The target was a DUF4176 domain-containing protein from Bombilactobacillus, and the sequence used may represent a single domain of it.

Target sequence: MEHILPLGSIVHIKTDTQTDYMIVNRAALYQEGKQVGYFDYAAVIYPDGLNANNELTFFNREDITRVLFTGYINQVERELIRDYDQIVADSGYPKLPSH

Starting sequence of the 94-residue minibinder: GKKVPHPAYVPLPLKGRLYFFPVIFPIEEDDDSEASKALLKAAKENVAASQKAMKLQYSGKGTKEEYEKAKKEALKKAAVFQKALKKHLKSLPQ

Structure prediction before any mutation:
């Protein structure tokens, strides 16, 4: 089972293998019509960052094709990584499929 | 109308710690419905309570009683926000 990556990690994803995505949110809630679910990640384009429209790219662990950089991990982050699957299972929000 | 993004948090307890998950939800800028007003109020209170709990949890400053009170308040405001969000979503046109 692949562990959740820390914030600040830079990755490539299946749908856009040429763009560096920097992870800025995890368990990111997304409104799809009248429903809310979550993706494992929301990211911005690196190095540009968050744009004026606050646009984020949403994807899941299984969408990652390459990890270019792993973000900072302190003690609190190690605990979050250990507990992430339980936390999202307890959230009551469904995991949204990537496309 | 133009959709305006608004922030909130979903704090989830696990093993004595709260994990704060950000959410961004849109509201049409010309939406004056009671459901949207209630949602915006709940989101603002949710953000304030969540940020207070985050600062106490990570700084280590404050008493255990202050932290426990902030944690309970954040969970209470999150429940109100989530209920308001569901009501808002149900009010959207088909």
């Amino acid at each position: 089972m692949e562990h959740i990556l820390p914030l600040g990690s830079i990755v490539h994803i299946k749908t856009d293998t040429q763009t560096d995505y920097m992870i800025v949110n995890r368990a990111a809630l997304y409104q799809e019509g009248k429903q809310v679910g979550y993706f494992d990640y929301a990211a911005v384009i690196y190095p540009d960052g968050l744009n004026a429209n606050n646009e984020l790219t949403f994807f899941n662990r299984e969408d990652i094709t390459r990890v270019l950089f792993t973000g900072y991990i302190n003690q609190v982050e190690r605990e979050l990584i250990r507990d992430y699957d339980q936390i999202v299972a307890d959230s009551g929000y469904p995991k949204l499929p990537s496309h | 109308g133009k959709k305006v993004p608004h922030p909130a948090y979903v704090p989830l307890p696990l093993k004595g710690r709260l994990y704060f998950f950000p959410v961004i939800f849109p509201i049409e800028e010309d939406d004056d419905s009671e459901a949207s007003k209630a949602l915006l109020k709940a989101a603002k209170e949710n953000v304030a309570a969540s940020q207070k709990a985050m600062k106490l949890q990570y700084s280590g400053k404050g008493t255990k009683e202050e932290y426990e009170k902030a944690k309970k308040e954040a969970l209470k405001k999150a429940a109100v926000f989530q209920k308001a969000l569901k009501k808002h979503l149900k009010s959207l046109p088909q």

The site comprised target strand residues including N25, L29, Y30 and Q31, loop residues such as K34 and Y93, and a helical surface spanning V76 to S91. All structures and binding outcomes were computational predictions, and none was measured. Each variant was made by mutating the best binder so far, the baseline, and was compared with it.

## Variant 1: L89V

Binder L89, in the second helix, packed against target Q31 and K34. Shortening it to valine left predicted affinity essentially unchanged, and the starting design remained the baseline. V89 reached the same residues, suggesting that a smaller nonpolar side chain was sufficient.

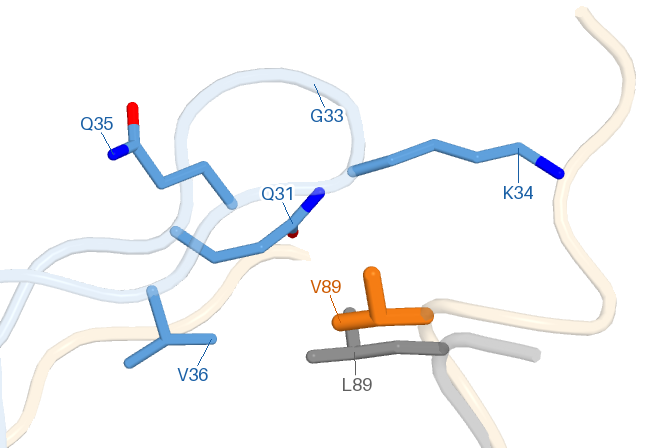
L89V beside target Q31, K34 and V36, with the old side chain gray, the new one orange and target residues blue. Dashes in these pictures mark polar contacts in a single prediction; only those that persist from model to model count as bonds in the text.

## Variant 2: L14H

In the binder's first strand, L14 lay against target D83, Q86 and I87. Histidine made no appreciable difference to predicted affinity and was not retained. It hydrogen-bonded to D83 and still packed against D83 and I87. The new bond may have offset the loss of the Q86 contact and of the salt bridge between binder R17 and target E79.

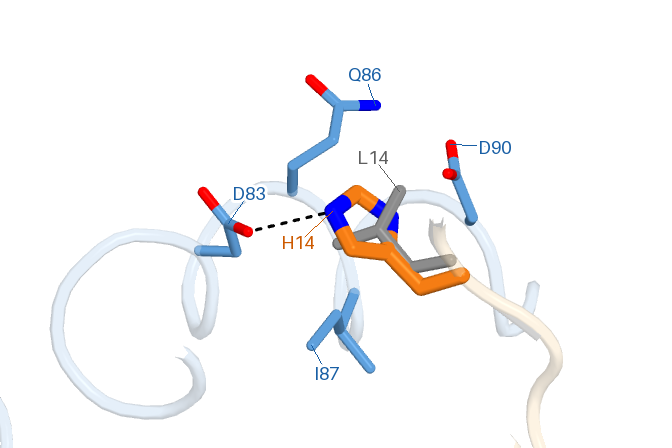
L14H with target D83, Q86, I87 and D90.

## Variant 3: P26F and Q94N

Binder P26, in the second strand, rested on target Q31, while the terminal Q94 only grazed target K34. Predicted affinity increased greatly, and the double mutant became the baseline.

F26 packed against target Y30 and Q31 and formed a backbone hydrogen bond to Q31. Binder I24 also gained a backbone bond with Q31, and N94 hydrogen-bonded to K34. Replacing proline frees a backbone NH, which plausibly improved strand pairing, although the two mutations' contributions were not separated.

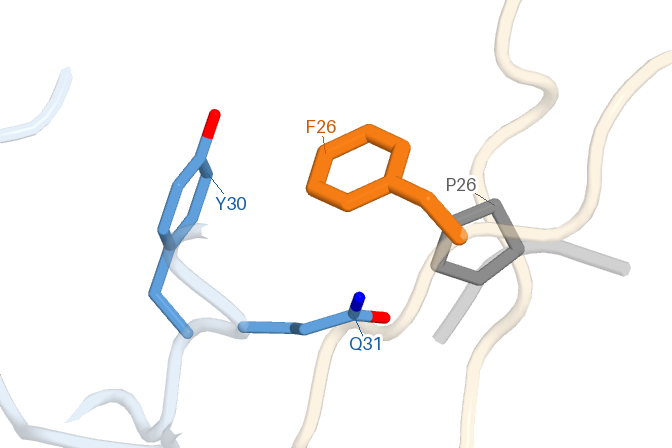
P26F with target Y30 and Q31.

## Variant 4: K15Y and F25S

The binder loop residue K15 formed a salt bridge with target D83 while lying near the like-charged R82, and strand residue F25 scarcely reached target Q31. Together the mutations sharply decreased predicted affinity and were discarded. No reliable binding pose emerged. Tyrosine cannot form the salt bridge, and serine may have deprived the binder's fold of aromatic support.

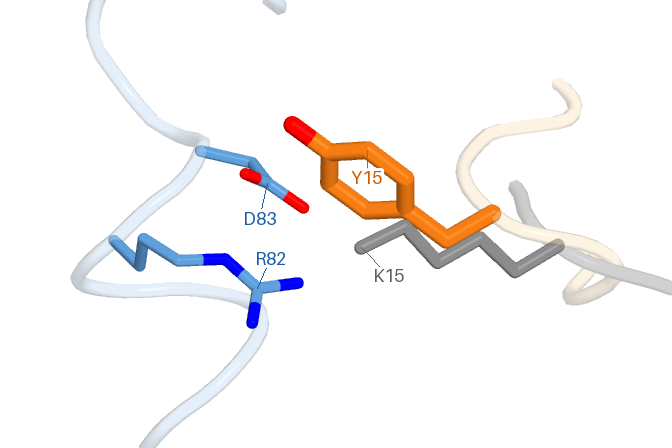
K15Y near target R82 and D83, with the variant overlaid on the baseline pose.

## Variant 5: P22M

Binder P22, in the second strand, packed against target N25 and shared a backbone hydrogen bond with target L29. Methionine increased predicted affinity and was carried forward. The backbone bond persisted and binder V10 gained contact with target Y93, but the N25 contact, the R17 salt bridge and binder Y58's packing on target V76 disappeared. These changes did not clearly explain the gain, though removing proline may have relaxed the strand.

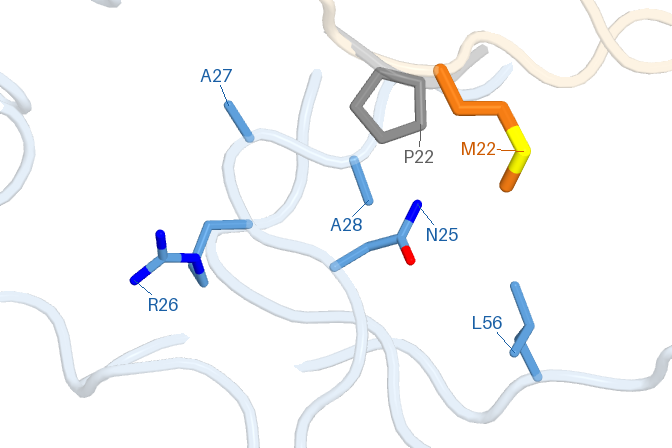
P22M with target N25, A27, A28 and L56.

## Variant 6: L92T

Near the binder's C-terminus, L92 packed against target K34 and bonded to it through the backbone. Predicted affinity decreased with threonine, so leucine stayed. T92 kept the hydrogen bond but lost the packing, even as binder L89 gained contact with target V36. Leucine probably covered the aliphatic part of the lysine better than the shorter, polar threonine.

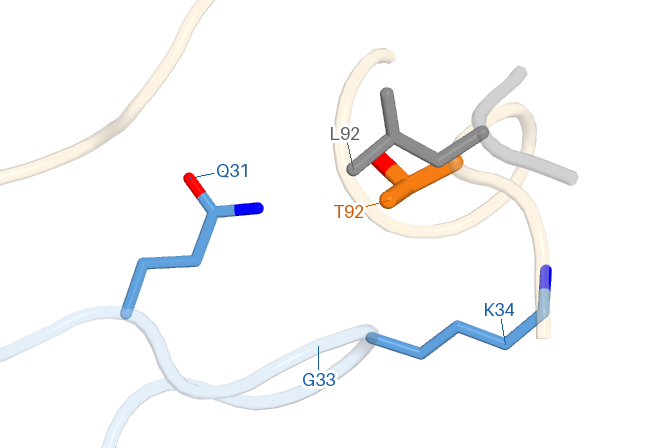
L92T with target Q31, G33 and K34.

## Variant 7: F26N

Binder F26 lay against target Y30 and Q31, with a backbone hydrogen bond to the latter. Asparagine caused a large decrease in predicted affinity and was rejected. The hydrogen bond survived, but both packing contacts were lost. This suggested that the aromatic ring contributed substantially beyond simply replacing proline.

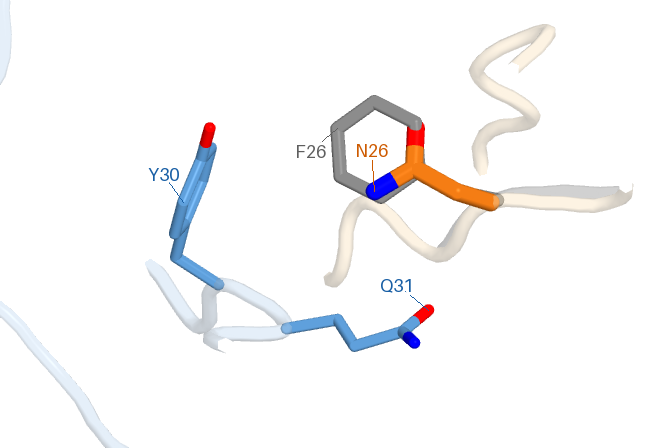
F26N with target Y30 and Q31.

## Variant 8: L12D and F21V

Binder L12, in the first strand, contacted target I87 and S91, while F21, in the second, contacted target R26, A27 and I87. Predicted affinity decreased steeply, and the baseline stood. The complex could not be modelled with confidence. Placing a charge against I87 was probably costly, and valine may have left a gap, but neither was tested alone.

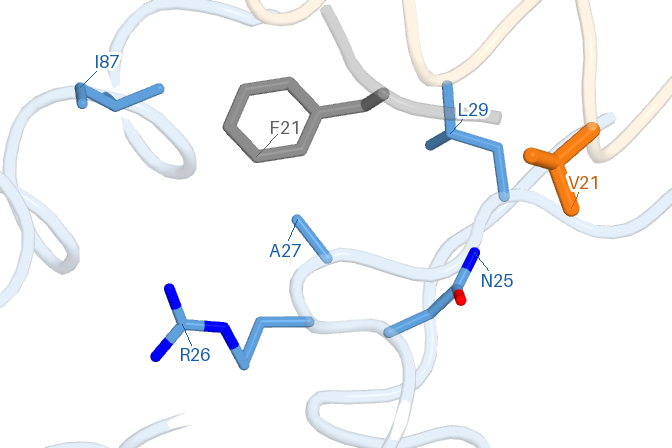
F21V near target R26, A27, L29 and I87, with the variant overlaid on the baseline pose.

## Variant 9: F21L

Binder F21, with its contacts to target R26, A27 and I87, was next changed to leucine alone. Predicted affinity increased, making this the new baseline. L21 packed against target L29 instead, and binder V10 lost contact with target Y93. The position evidently needed no ring, and the flexible leucine may have fitted the nonpolar surface better.

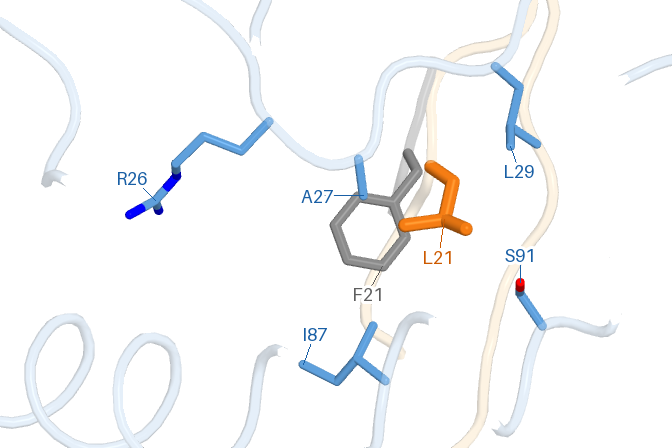
F21L with target R26, A27, L29 and I87.

## Variant 10: Y19F and V23A

In the binder's second strand, Y19 packed against target L80 and I87, and V23 against target L29. The pair decreased predicted affinity and was dropped. Both new residues kept those partners, but binder K15 lost its salt bridge to target D83 and binder I24 lost contact with target Y30. Removing the hydroxyl or shrinking the valine may have shifted the strand.

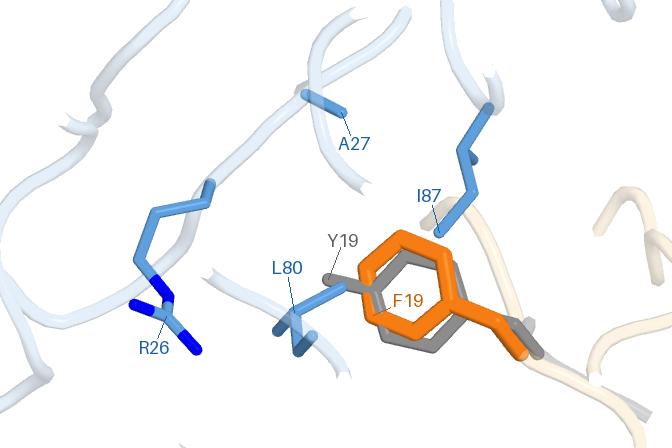
Y19F with target R26, A27, L80 and I87.

## Variant 11: L14H

Histidine was introduced again at binder L14, which in this baseline packed against target I87. Predicted affinity held steady, and leucine was kept. H14 again hydrogen-bonded to target D83 and packed against D83 and I87, while binder L21 gained target A27 and binder L12 lost I87. This partly polar surface appeared to accept either side chain.

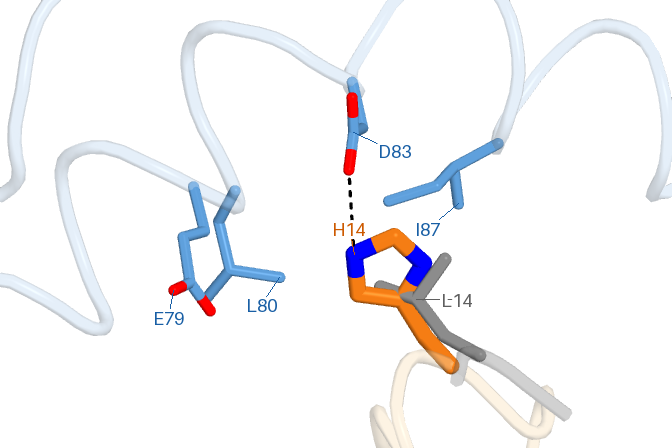
L14H with target E79, L80, D83 and I87.

## Variant 12: Y19H and L89K

Binder Y19 covered target L80 and I87, and binder L89 met target Q31 and K34. A large decrease in predicted affinity ruled out the combination, which yielded no dependable pose. Histidine would offer less nonpolar surface to L80 and I87, and lysine would bring positive charge beside K34. Either could have been responsible.

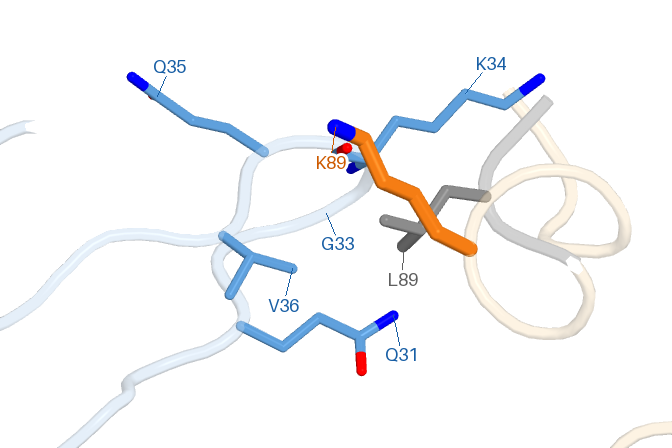
L89K with target Q31, K34 and V36.

## Variant 13: K15N and F25Q

These mutations replaced binder K15, the salt-bridge partner of target D83, and binder F25, at the fringe of target Q31. Predicted affinity decreased markedly, and neither was kept. N15 hydrogen-bonded to D83 and Q25 packed against Q31, while binder I24 lost target Y30 and binder Y58 regained target V76. As in variant 4, the loss of the charge pair, the phenylalanine or both probably mattered.

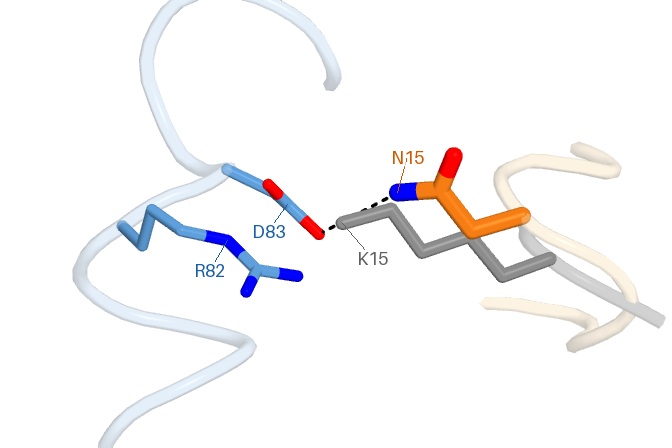
K15N with target R82 and D83.

## Variant 14: P11V and K90E

Binder P11, in the first strand, had no consistent target contact, and K90, in the second helix, lay just within reach of target K34. Predicted affinity increased, and both mutations entered the baseline.

Neither new residue made a substantial contact. Elsewhere, binder V10 regained target Y93 and binder L21 added target A27 and I87, while binder L14 lost I87. Valine may have regularized the strand, and glutamate may have relieved repulsion from K34, but their effects were not isolated.

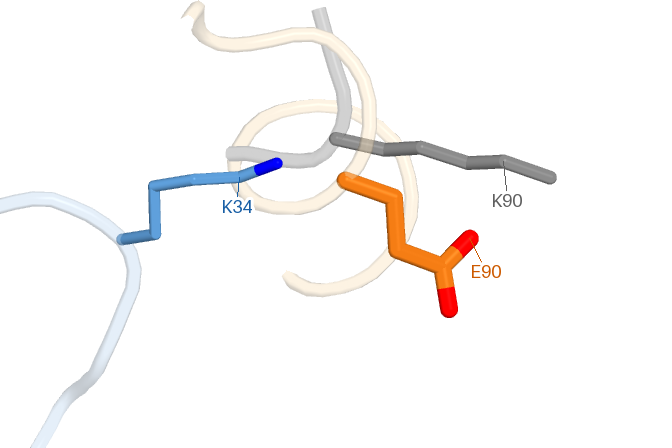
K90E with target K34.

## Variant 15: I24W

Binder I24, in the second strand, formed backbone hydrogen bonds with target L29 and Q31 and packed against target Y30. With tryptophan, predicted affinity stayed about level, so the baseline was unchanged. W24 preserved these interactions and also reached target L56 and F58. The contacts did not explain why the added packing brought no gain.

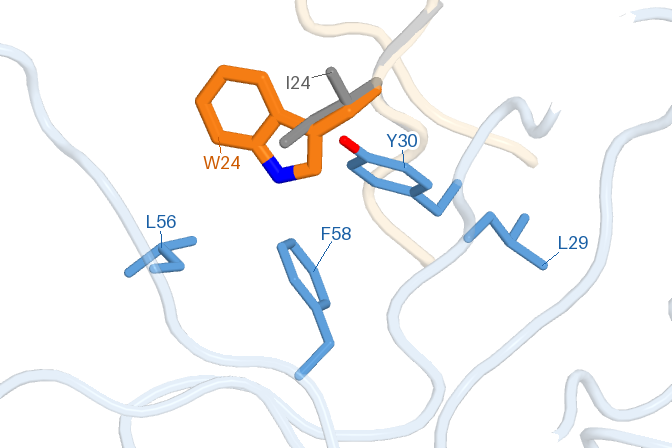
I24W with target L29, Y30, L56 and F58.

## Variant 16: L12N and L14F

Along the binder's first strand, L12 packed against target I87, D90 and S91, and L14 against target D83 and Q86. The mutations produced a severe decrease in predicted affinity and were not adopted. No credible pose was obtained. As in variant 8, a polar residue at position 12 may have been poorly suited to I87, although crowding by F14 could not be excluded.

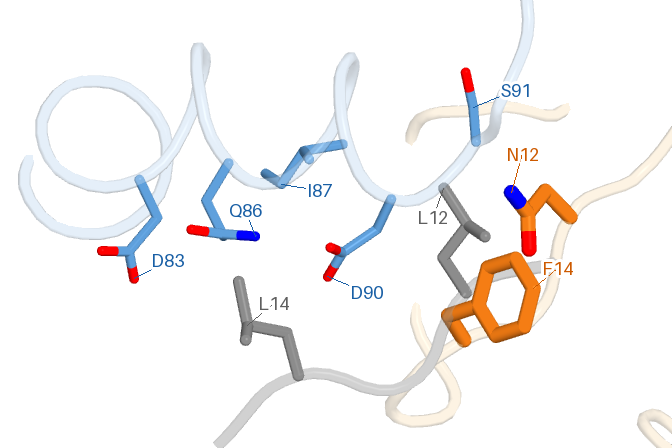
L12N and L14F near target D83, Q86, I87, D90 and S91, with the variant overlaid on the baseline pose.

## Final design and target preferences

Variant 14 was the best design, carrying P11V, F21L, P22M, P26F, K90E and Q94N. Its interface was modelled with confidence, and its predicted affinity was far above that of the starting design.

Final sequence: GKKVPHPAYVVLPLKGRLYFLMVIFFIEEDDDSEASKALLKAAKENVAASQKAMKLQYSGKGTKEEYEKAKKEALKKAAVFQKALKKHLESLPN

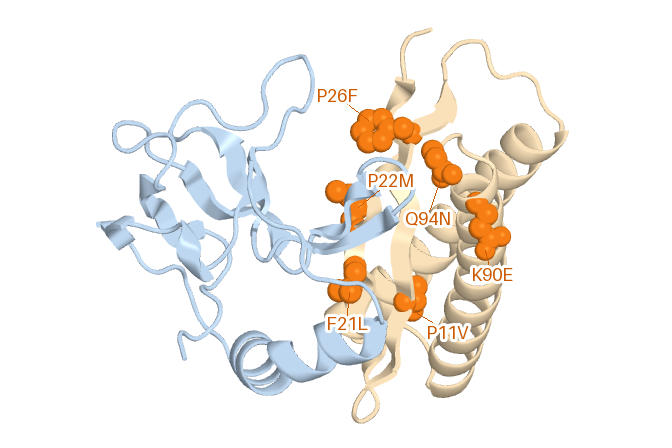
The final complex, with the target pale blue, the binder pale orange and side chains that differ from the start as orange spheres.

The predictions favored a binder strand paired with target L29 and Q31 through the backbone of positions 22 to 26. Methionine was preferred to proline at 22, and an aromatic ring at 26, against target Y30, was far better than a small polar group. Nonpolar binder residues V10, L12, Y19, L21 and V23 covered the surface formed by target L29, L80, I87 and Y93, with leucine preferred to phenylalanine at 21.

Around target K34, the predictions favored leucine at binder position 92 and accepted leucine or valine at 89. Binder E90 and N94 were supported only as parts of double mutants. Binder K15 and R17 paired with the acidic target residues D83 and E79, although the R17 bridge appeared dispensable. Histidine at 14 and tryptophan at 24 were tolerated without predicted benefit.

On the evidence of double mutants, the predictions argued against polar residues at binder position 12, replacing K15 and F25 together, and combining Y19F with V23A or Y19H with L89K.